Fitting an antibody to a charged face of a cupin protein

This site poses a problem of mixed chemistry. Acidic loops, arginines, exposed backbone and small hydrophobic patches lie close together, and a binder has to make up for the water it strips from each polar group. The target is a cupin domain-containing protein from Alphaproteobacteria, possibly just one domain of it, and the binder is an antibody Fv.

Target sequence: MFVALALAAAQTAVPADLDAVVAAPRNHVVLLENDEVRVLQVTVAPGETEAIHEHRWPSVIHIQSWQPAEDVRYAVRNGRMVELSRTALPAGAPPPAIWSPREEPHAITNKGSAPFRLFRVELKRPPR

Starting antibody: VH: EVKLVESGGDLVKPGGSLKLSCAASGFTFSDHYMSWVRQTPDKRLEWVATITPDGDRKYYPDSVKGRFTISRDNAKNTLYLQMSSLKSEDTAMYYCARGSQINFRTLDYWGQGTTVTVSS VL: DIELTQSPSSLTVTAGEKVTMSCKSSQSLDSADGTIKMLTWYQQKPGQPPKLLIYWASTRYSGVPDRFTGSGSGRDFTLTISSVQAEDLAVYYCQNALTVVLTFGAGTKLELK

Predicted structure:
Amino acid sequence: MFVALALAAAQTAVPADLDAVVAAPRNHVVLLENDEVRVLQVTVAPGETEAIHEHRWPSVIHIQSWQPAEDVRYAVRNGRMVELSRTALPAGAPPPAIWSPREEPHAITNKGSAPFRLFRVELKRPPR
Amino acid sequence: EVKLVESGGDLVKPGGSLKLSCAASGFTFSDHYMSWVRQTPDKRLEWVATITPDGDRKYYPDSVKGRFTISRDNAKNTLYLQMSSLKSEDTAMYYCARGSQINFRTLDYWGQGTTVTVSS
Amino acid sequence: DIELTQSPSSLTVTAGEKVTMSCKSSQSLDSADGTIKMLTWYQQKPGQPPKLLIYWASTRYSGVPDRFTGSGSGRDFTLTISSVQAEDLAVYYCQNALTVVLTFGAGTKLELK
Repeated sequence: MFVALALAAAQTAVPADLDAVVAAPRNHVVLLENDEVRVLQVTVAPGETEAIHEHRWPSVIHIQSWQPAEDVRYAVRNGRMVELSRTALPAGAPPPAIWSPREEPHAITNKGSAPFRLFRVELKRPPR
Repeated sequence: EVKLVESGGDLVKPGGSLKLSCAASGFTFSDHYMSWVRQTPDKRLEWVATITPDGDRKYYPDSVKGRFTISRDNAKNTLYLQMSSLKSEDTAMYYCARGSQINFRTLDYWGQGTTVTVSS
Repeated sequence: DIELTQSPSSLTVTAGEKVTMSCKSSQSLDSADGTIKMLTWYQQKPGQPPKLLIYWASTRYSGVPDRFTGSGSGRDFTLTISSVQAEDLAVYYCQNALTVVLTFGAGTKLELK
């Protein structure tokens, strides 16, 4: 049962557009975009929490700088953002390149003392 | 060659309606965010509306929200601005502008504009 | 909304002189790590639409002469023309490229003596 919904529902209004470059523009800077890909410089400063955003395309991610971080996932319910989960990211750095599927709304908090940085290459064409 | 050609500007009375068009050619229209920006008689630039490539999302400043509607027809390579409840402060040159693929908020090509005058 | 204040409102100079103009933002336009500055400059010559001049505060758009230099970060930005030419007669506008709500400065008008 999702009884914890009441804890999150009162805290966050739903942004009009959850696309990463609209909802969290300081953290998601477009470096290149065409009809096939969108390349983002993603940065979360020490102690910063991103605004809630989603990633509507699968991506190849290149890790530039890894930090201790917390990933909070959300759903939209009755016009409000409701926390679904809260996960500490692994302490050790992941492989330098990873695959990410589409991501439901989330926000990263950088718990470290240096920037959390990655490139995200979003792939706009669906698999066949 | 990139071309953006606005049309439909006219003299209208306060409270009136008008629909502007912008014909696009020379690029893949459906890959770009598109915006309307107006220039008032005092030469200030004021953003009016932005629409996503697929038309799914539309953005407006408070000054026109509820009165103006941006739309696009990607099959016809045409951008539109439906204006209603027009006011004297809506008098301006209206530009159609293309969002850059590097940053859609940077407008890398502008049309020549079409003039809207709202006067009694 | 992000407010942009341009100064001066107008400049009159002799051809060949160096010109500097300012754009100040009510909020920082930096990316989270400060490496990208999301300010855009446009040039508008008399009787013409605006044209893109500089993006990311300092990157010249294709075809823009290297006498145009954008600089600055945070809230404070500068456009410099190292040796003004007659064809540089225009109004120069800065624009917030950080938020989906686009805002422009009031412009700096450049005139030649």

All structures and binding effects here come from computational prediction, with no laboratory testing behind them. Numbering runs sequentially along each chain, and antibody residues are marked heavy or light. Each trial modifies the baseline, meaning the best design so far, and is compared with it.

What light A32P produces is much weaker predicted binding. Light Ala32, in CDR-L1, forms a backbone-to-backbone hydrogen bond with target Arg26 and rests against target Asn27 and Thr43. With proline, no reliable binding arrangement emerges. Proline lacks an amide hydrogen and restricts the backbone, and either property could disrupt that pairing.

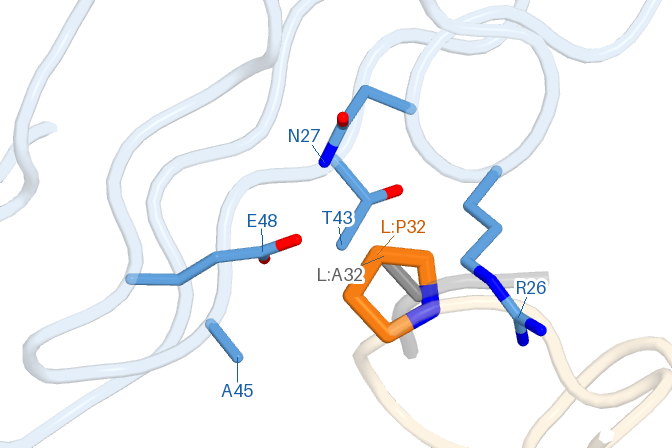
Light A32P near target Arg26, Asn27 and Thr43, with the old side chain gray, the new one orange and target residues blue. The close-ups each come from a single predicted structure, whose polar contacts are dashed; a bond that most other predictions lack is treated as absent in the text.

Heavy Q101A with light A97N is probably a worse binder, going by the prediction. In CDR-H3, alanine keeps the backbone hydrogen bond to target Glu33 but loses the glutamine's packing against target Glu33 and Asn34. Light position 97, in CDR-L3, makes no consistent contact either way. The lost packing is a plausible cause, though the substitutions are not separated.

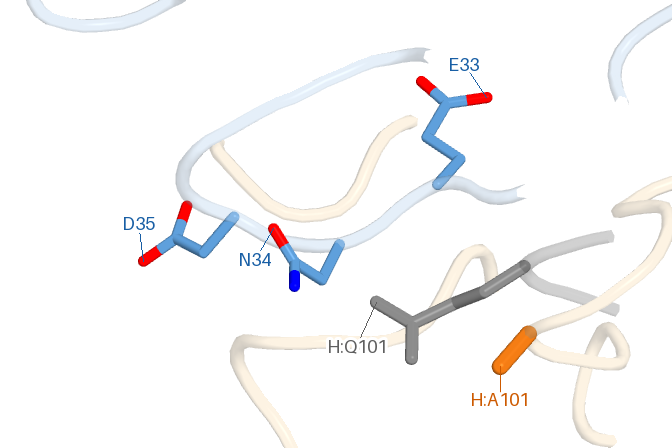
Heavy Q101A beside target Glu33, Asn34 and Asp35.

Heavy Y59F is predicted to make the antibody bind worse. Heavy Tyr59, in CDR-H2, lies against target Asp17 and hydrogen bonds to it. The variant cannot be placed with confidence, but phenylalanine lacks only the hydroxyl, which suggests that this hydrogen bond matters.

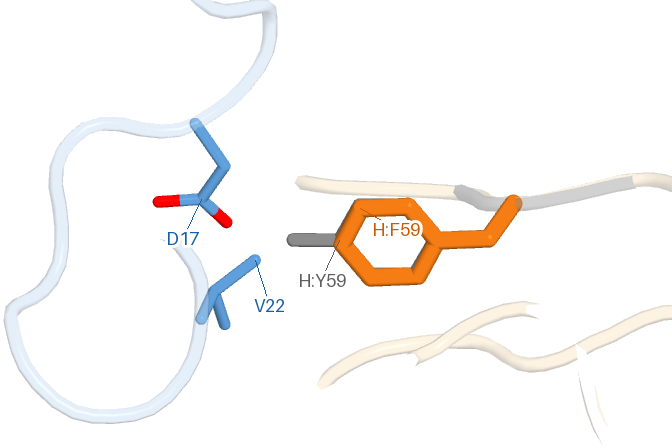
Heavy Y59F, overlaid on the earlier design's pose, with target Asp17 and Val22.

Combining heavy D31H and light S31Y produces far weaker modelled binding. Heavy Asp31, in CDR-H1, sits against the like-charged target Asp35, while light Ser31, in CDR-L1, only grazes target Arg26 and Val29. The variant has no dependable pose. Either ring might crowd its surroundings, and the trial cannot say which is responsible.

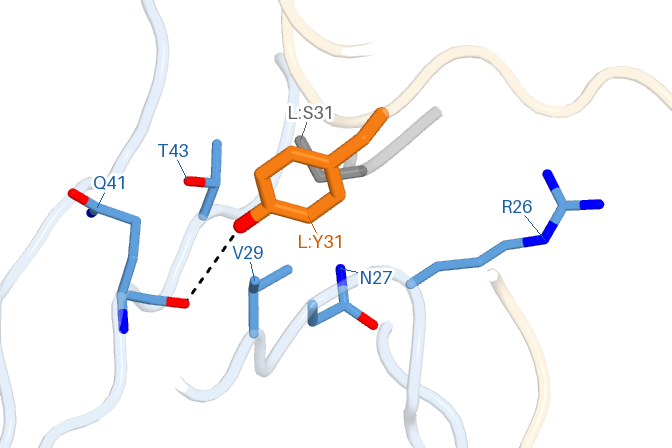
Light S31Y among target Arg26, Asn27, Val29, Gln41 and Thr43.

With light D33T, the prediction is a poorer binder. Light Asp33, in CDR-L1, touches target Thr43 and forms a salt bridge with target Arg117. Threonine still meets Thr43 and adds target Pro115, but this packing apparently cannot replace the charge pair.

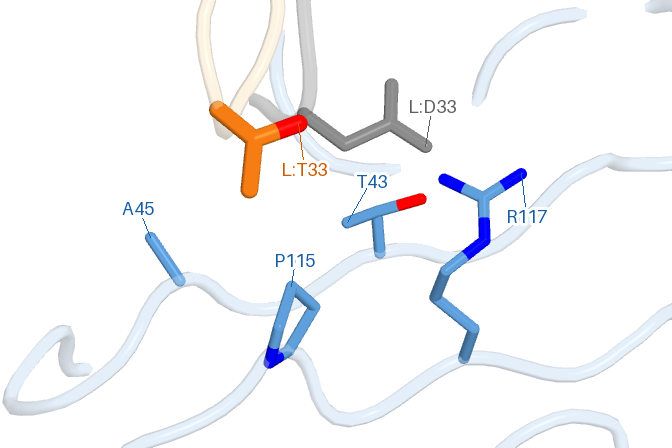
Light D33T with target Thr43, Ala45, Pro115 and Arg117.

Light S28N is expected to leave the antibody binding about as well as before. This CDR-L1 residue hydrogen bonds to target Arg26 through its own backbone, and asparagine does the same, which probably explains the tolerance. The substitution is not kept, so the starting design is still the baseline.

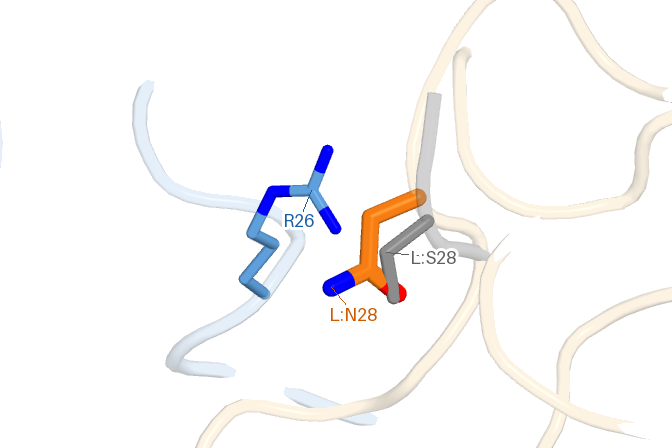
Light S28N next to target Arg26.

What heavy Y59Q yields is weaker predicted binding. Glutamine only brushes target Ala16, Asp17 and Val22, losing the tyrosine's hydrogen bond and packing, although heavy Tyr33 gains contact with Val22. Taken with the phenylalanine result, this suggests that the position needs both the ring and the hydroxyl it holds in place.

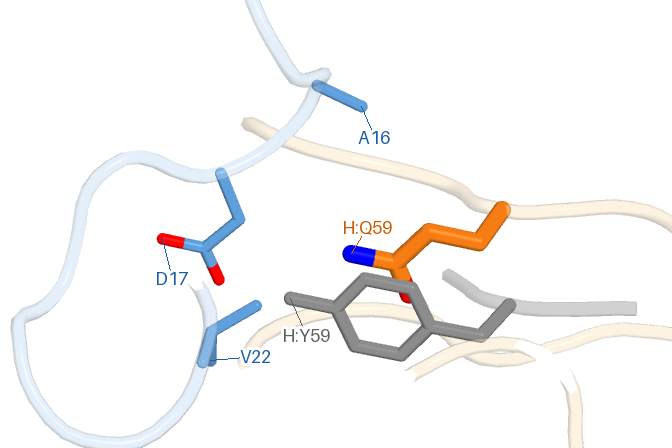
Heavy Y59Q with target Ala16, Asp17 and Val22.

Heavy R57E comes out as a much worse binder in the prediction. Heavy Arg57, in CDR-H2, packs against target Asp17 and forms a salt bridge with it, despite lying near target Arg56. Glutamate might suit that arginine, but it would repel Asp17, and no convincing complex is found. The aspartate appears to be the more important neighbor.

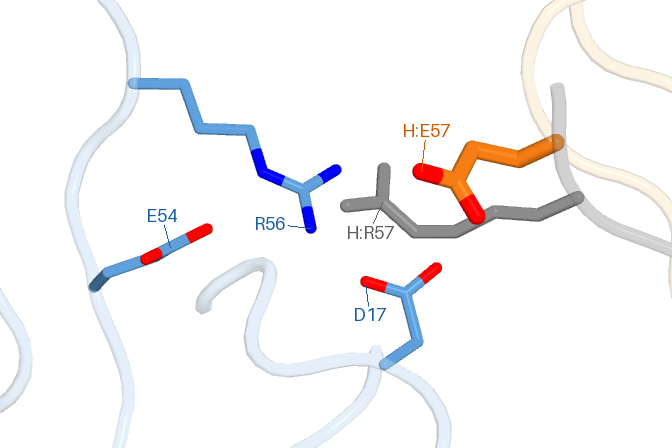
Heavy R57E near target Asp17, Glu54 and Arg56.

Heavy D31S is predicted to make the antibody bind better. Serine keeps the contact with target Asp35 while removing one of two adjacent negative charges, so relief of repulsion is the likely reason. This design becomes the baseline.

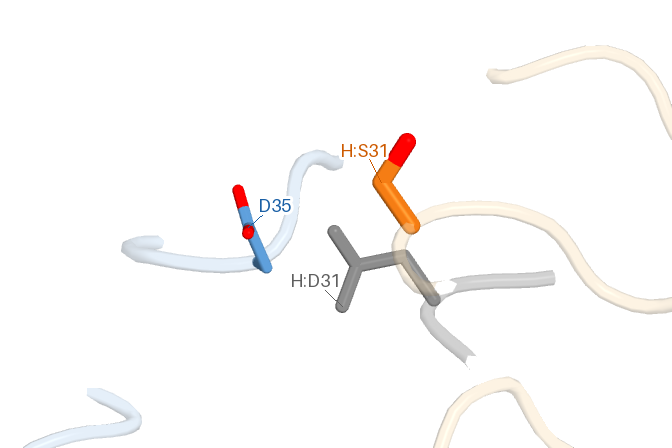
Heavy D31S beside target Asp35.

Heavy Y59F together with heavy Q101I produces weaker computed binding. Phenylalanine lies against target Asp17 and Val22 without the tyrosine's hydrogen bond. Isoleucine still touches target Glu33, but the glutamine's hydrogen bonds to that residue's backbone are gone. Farther off, light Asp33 loses a hydrogen bond to target Thr43, and light Ile36 leaves target Val29. Since Y59F already fares worse alone, the isoleucine's share is unclear.

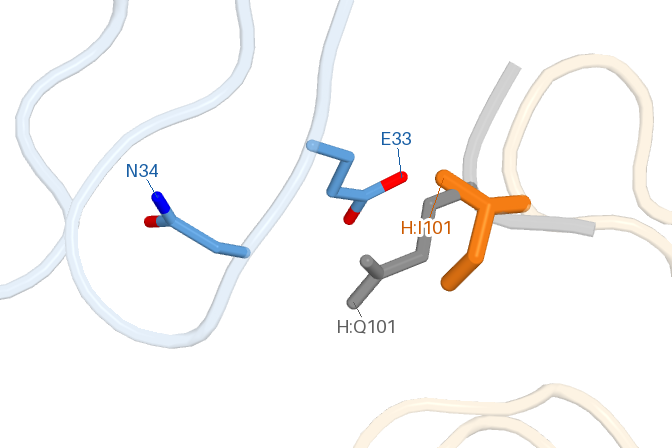
Heavy Q101I with target Glu33 and Asn34.

For heavy Y33N, the forecast is a worse binder. Heavy Tyr33, in CDR-H1, has only glancing contact with target Asp19, Glu33 and Arg38, and asparagine just grazes Glu33. The larger changes are elsewhere: heavy Asp56 loses its salt bridge to target Arg56, heavy Tyr59 its packing on target Asp17, and heavy Gln101 one hydrogen bond to the Glu33 backbone. In this baseline, the ring may help position its neighbors.

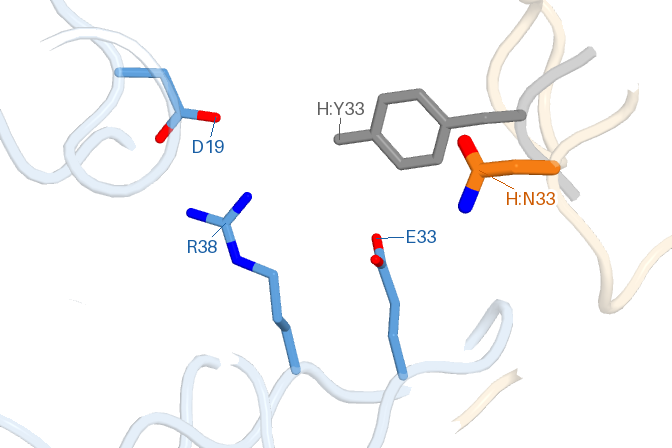
Heavy Y33N with target Asp19, Glu33 and Arg38.

Heavy R57Q and heavy I102V together make the modelled antibody bind less well. Glutamine gives up the salt bridge to target Asp17 and hardly reaches it, and the bridge from heavy Asp56 to target Arg56 also goes. In CDR-H3, valine skims the target strand around Leu31 much as isoleucine does, while heavy Phe104 gains contact with target Val21. The lost charge pairs are the likelier cause, consistent with R57E, though neither substitution is tested alone.

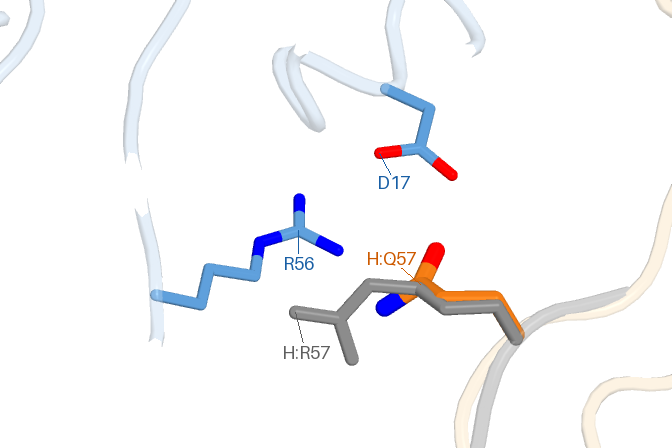
Heavy R57Q between target Asp17 and Arg56.

What light L98N brings is a large drop in predicted binding. Light Leu98, in CDR-L3, packs against target Pro25 and Arg26, and the asparagine variant has no trustworthy pose. A polar amide is probably a poor partner for the proline ring and the hydrocarbon stretch of the arginine.

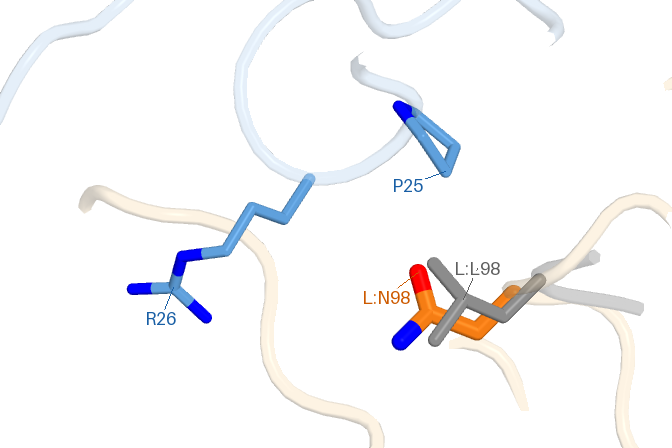
Light L98N with target Pro25 and Arg26.

Light I36L with light L98G is, by prediction, a far worse binder. Light Ile36, in CDR-L1, normally covers target Val29, and glycine removes the side chain that meets target Pro25 and Arg26. The model cannot settle on a complex. Losing Leu98 could be enough, given the previous trial, so the effect of I36L remains unknown.

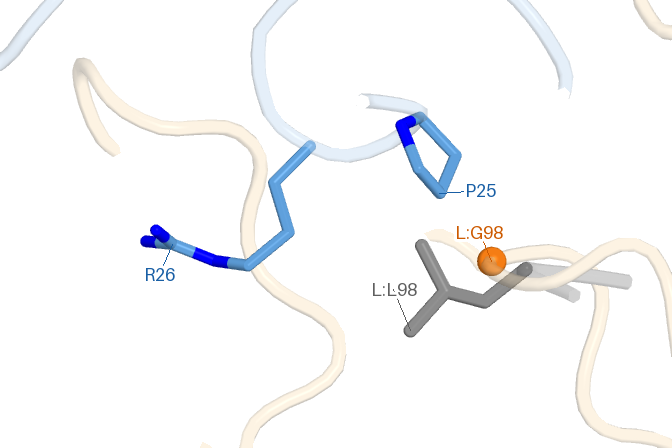
Light L98G with target Pro25 and Arg26.

Heavy P53L makes the antibody bind better in the model. The CDR-H2 proline has no lasting target contact, whereas leucine reaches target Glu33 and Asn34. Heavy Tyr33 now packs against Glu33 and hydrogen bonds to it, and heavy Phe104 meets target Val21, although heavy Gln101 loses one hydrogen bond to the Glu33 backbone. The added reach, and perhaps a freer loop, seem to outweigh that loss. The baseline now carries heavy D31S and P53L.

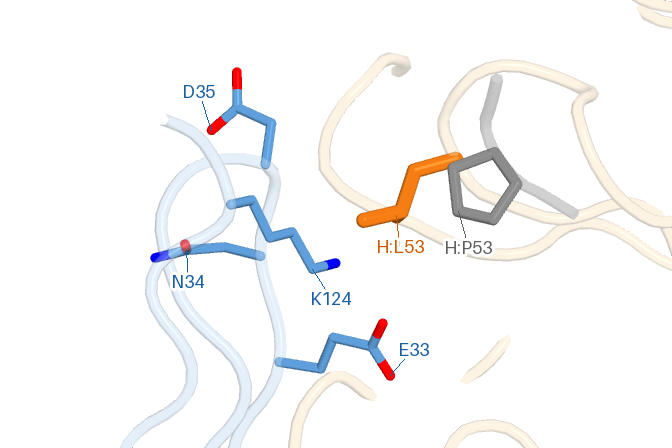
Heavy P53L with target Glu33, Asn34, Asp35 and Lys124.

Light S28D plus light S31Y produces much weaker predicted binding. Light Ser28 has its backbone hydrogen bond to target Arg26, and light Ser31 lightly touches target Arg26 and Val29, but the variant's contacts cannot be assigned reliably. Both trials containing S31Y fare far worse, hinting that a ring does not fit there. It is never tested alone, however, and the aspartate may contribute.

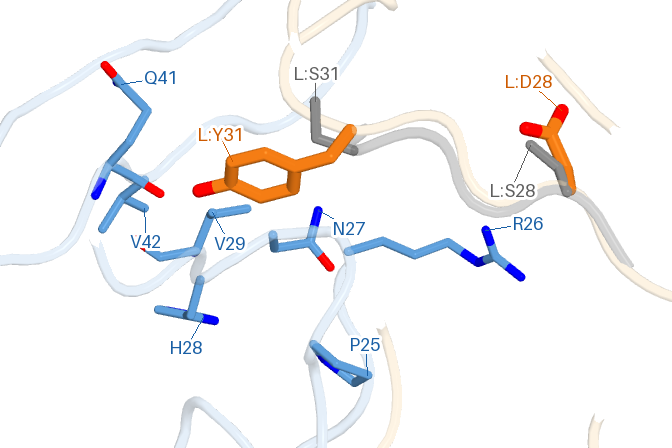
Light S28D and S31Y, overlaid on the earlier design's pose, near target Pro25, Arg26, Asn27 and Val29.

Heavy Y33N with heavy I102T is probably a better binder, according to the prediction. Asparagine keeps the hydrogen bond to target Glu33 without the tyrosine's packing, threonine only skims target Leu31 and Leu32, and heavy Leu53 extends its contact to target Asp35. Y33N alone fares worse on the earlier baseline, so the difference could come from the Leu53 setting, the threonine or both. Both substitutions are kept.

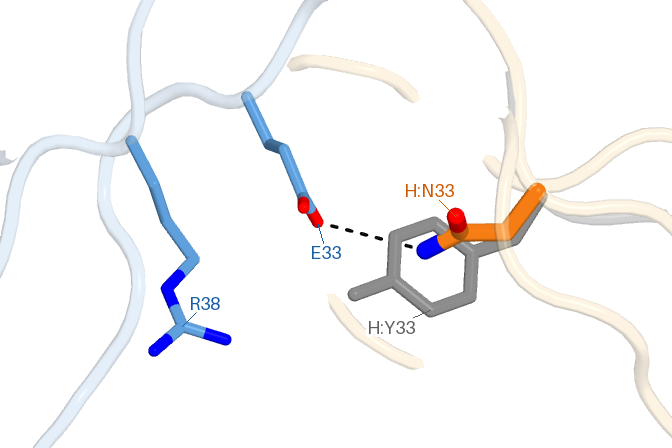
Heavy Y33N with target Glu33 and Arg38.

This last design is the best overall, with a confidently modelled interface and far better predicted binding than the start. It carries heavy D31S, Y33N, P53L and I102T, and its light chain is unchanged.

Final antibody: VH: EVKLVESGGDLVKPGGSLKLSCAASGFTFSSHNMSWVRQTPDKRLEWVATITLDGDRKYYPDSVKGRFTISRDNAKNTLYLQMSSLKSEDTAMYYCARGSQTNFRTLDYWGQGTTVTVSS VL: DIELTQSPSSLTVTAGEKVTMSCKSSQSLDSADGTIKMLTWYQQKPGQPPKLLIYWASTRYSGVPDRFTGSGSGRDFTLTISSVQAEDLAVYYCQNALTVVLTFGAGTKLELK

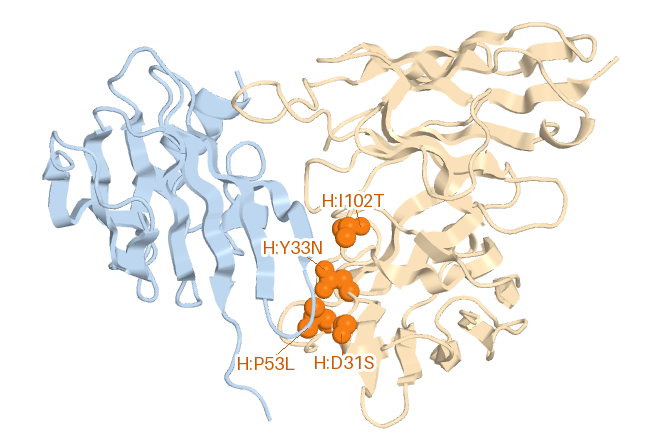
The whole final complex, with the target pale blue, the antibody pale orange and the side chains that differ from the start as orange spheres.

On the heavy chain, the predictions favor a positive charge at 57 and a tyrosine at 59, both directed at target Asp17, with heavy Asp56 paired to target Arg56. Along target Glu33 to Asp35, they favor a small neutral polar residue at heavy 31, leucine at heavy 53 and the retained heavy Gln101. Heavy 33 supplies a hydrogen bond to Glu33, but asparagine there is favored only in the company of heavy Leu53 and Thr102.

On the light chain, they favor a CDR-L1 backbone free to pair with target Arg26, an acid at 33 for target Arg117, and a hydrophobic side chain at 98 against target Pro25 and Arg26. Light Ile36 and Met38 cover target Val29, though their individual importance is untested. The things to avoid are acids facing target Asp17 or Asp35, proline at light 32, a polar or missing side chain at light 98 and, less certainly, a bulky ring at light 31.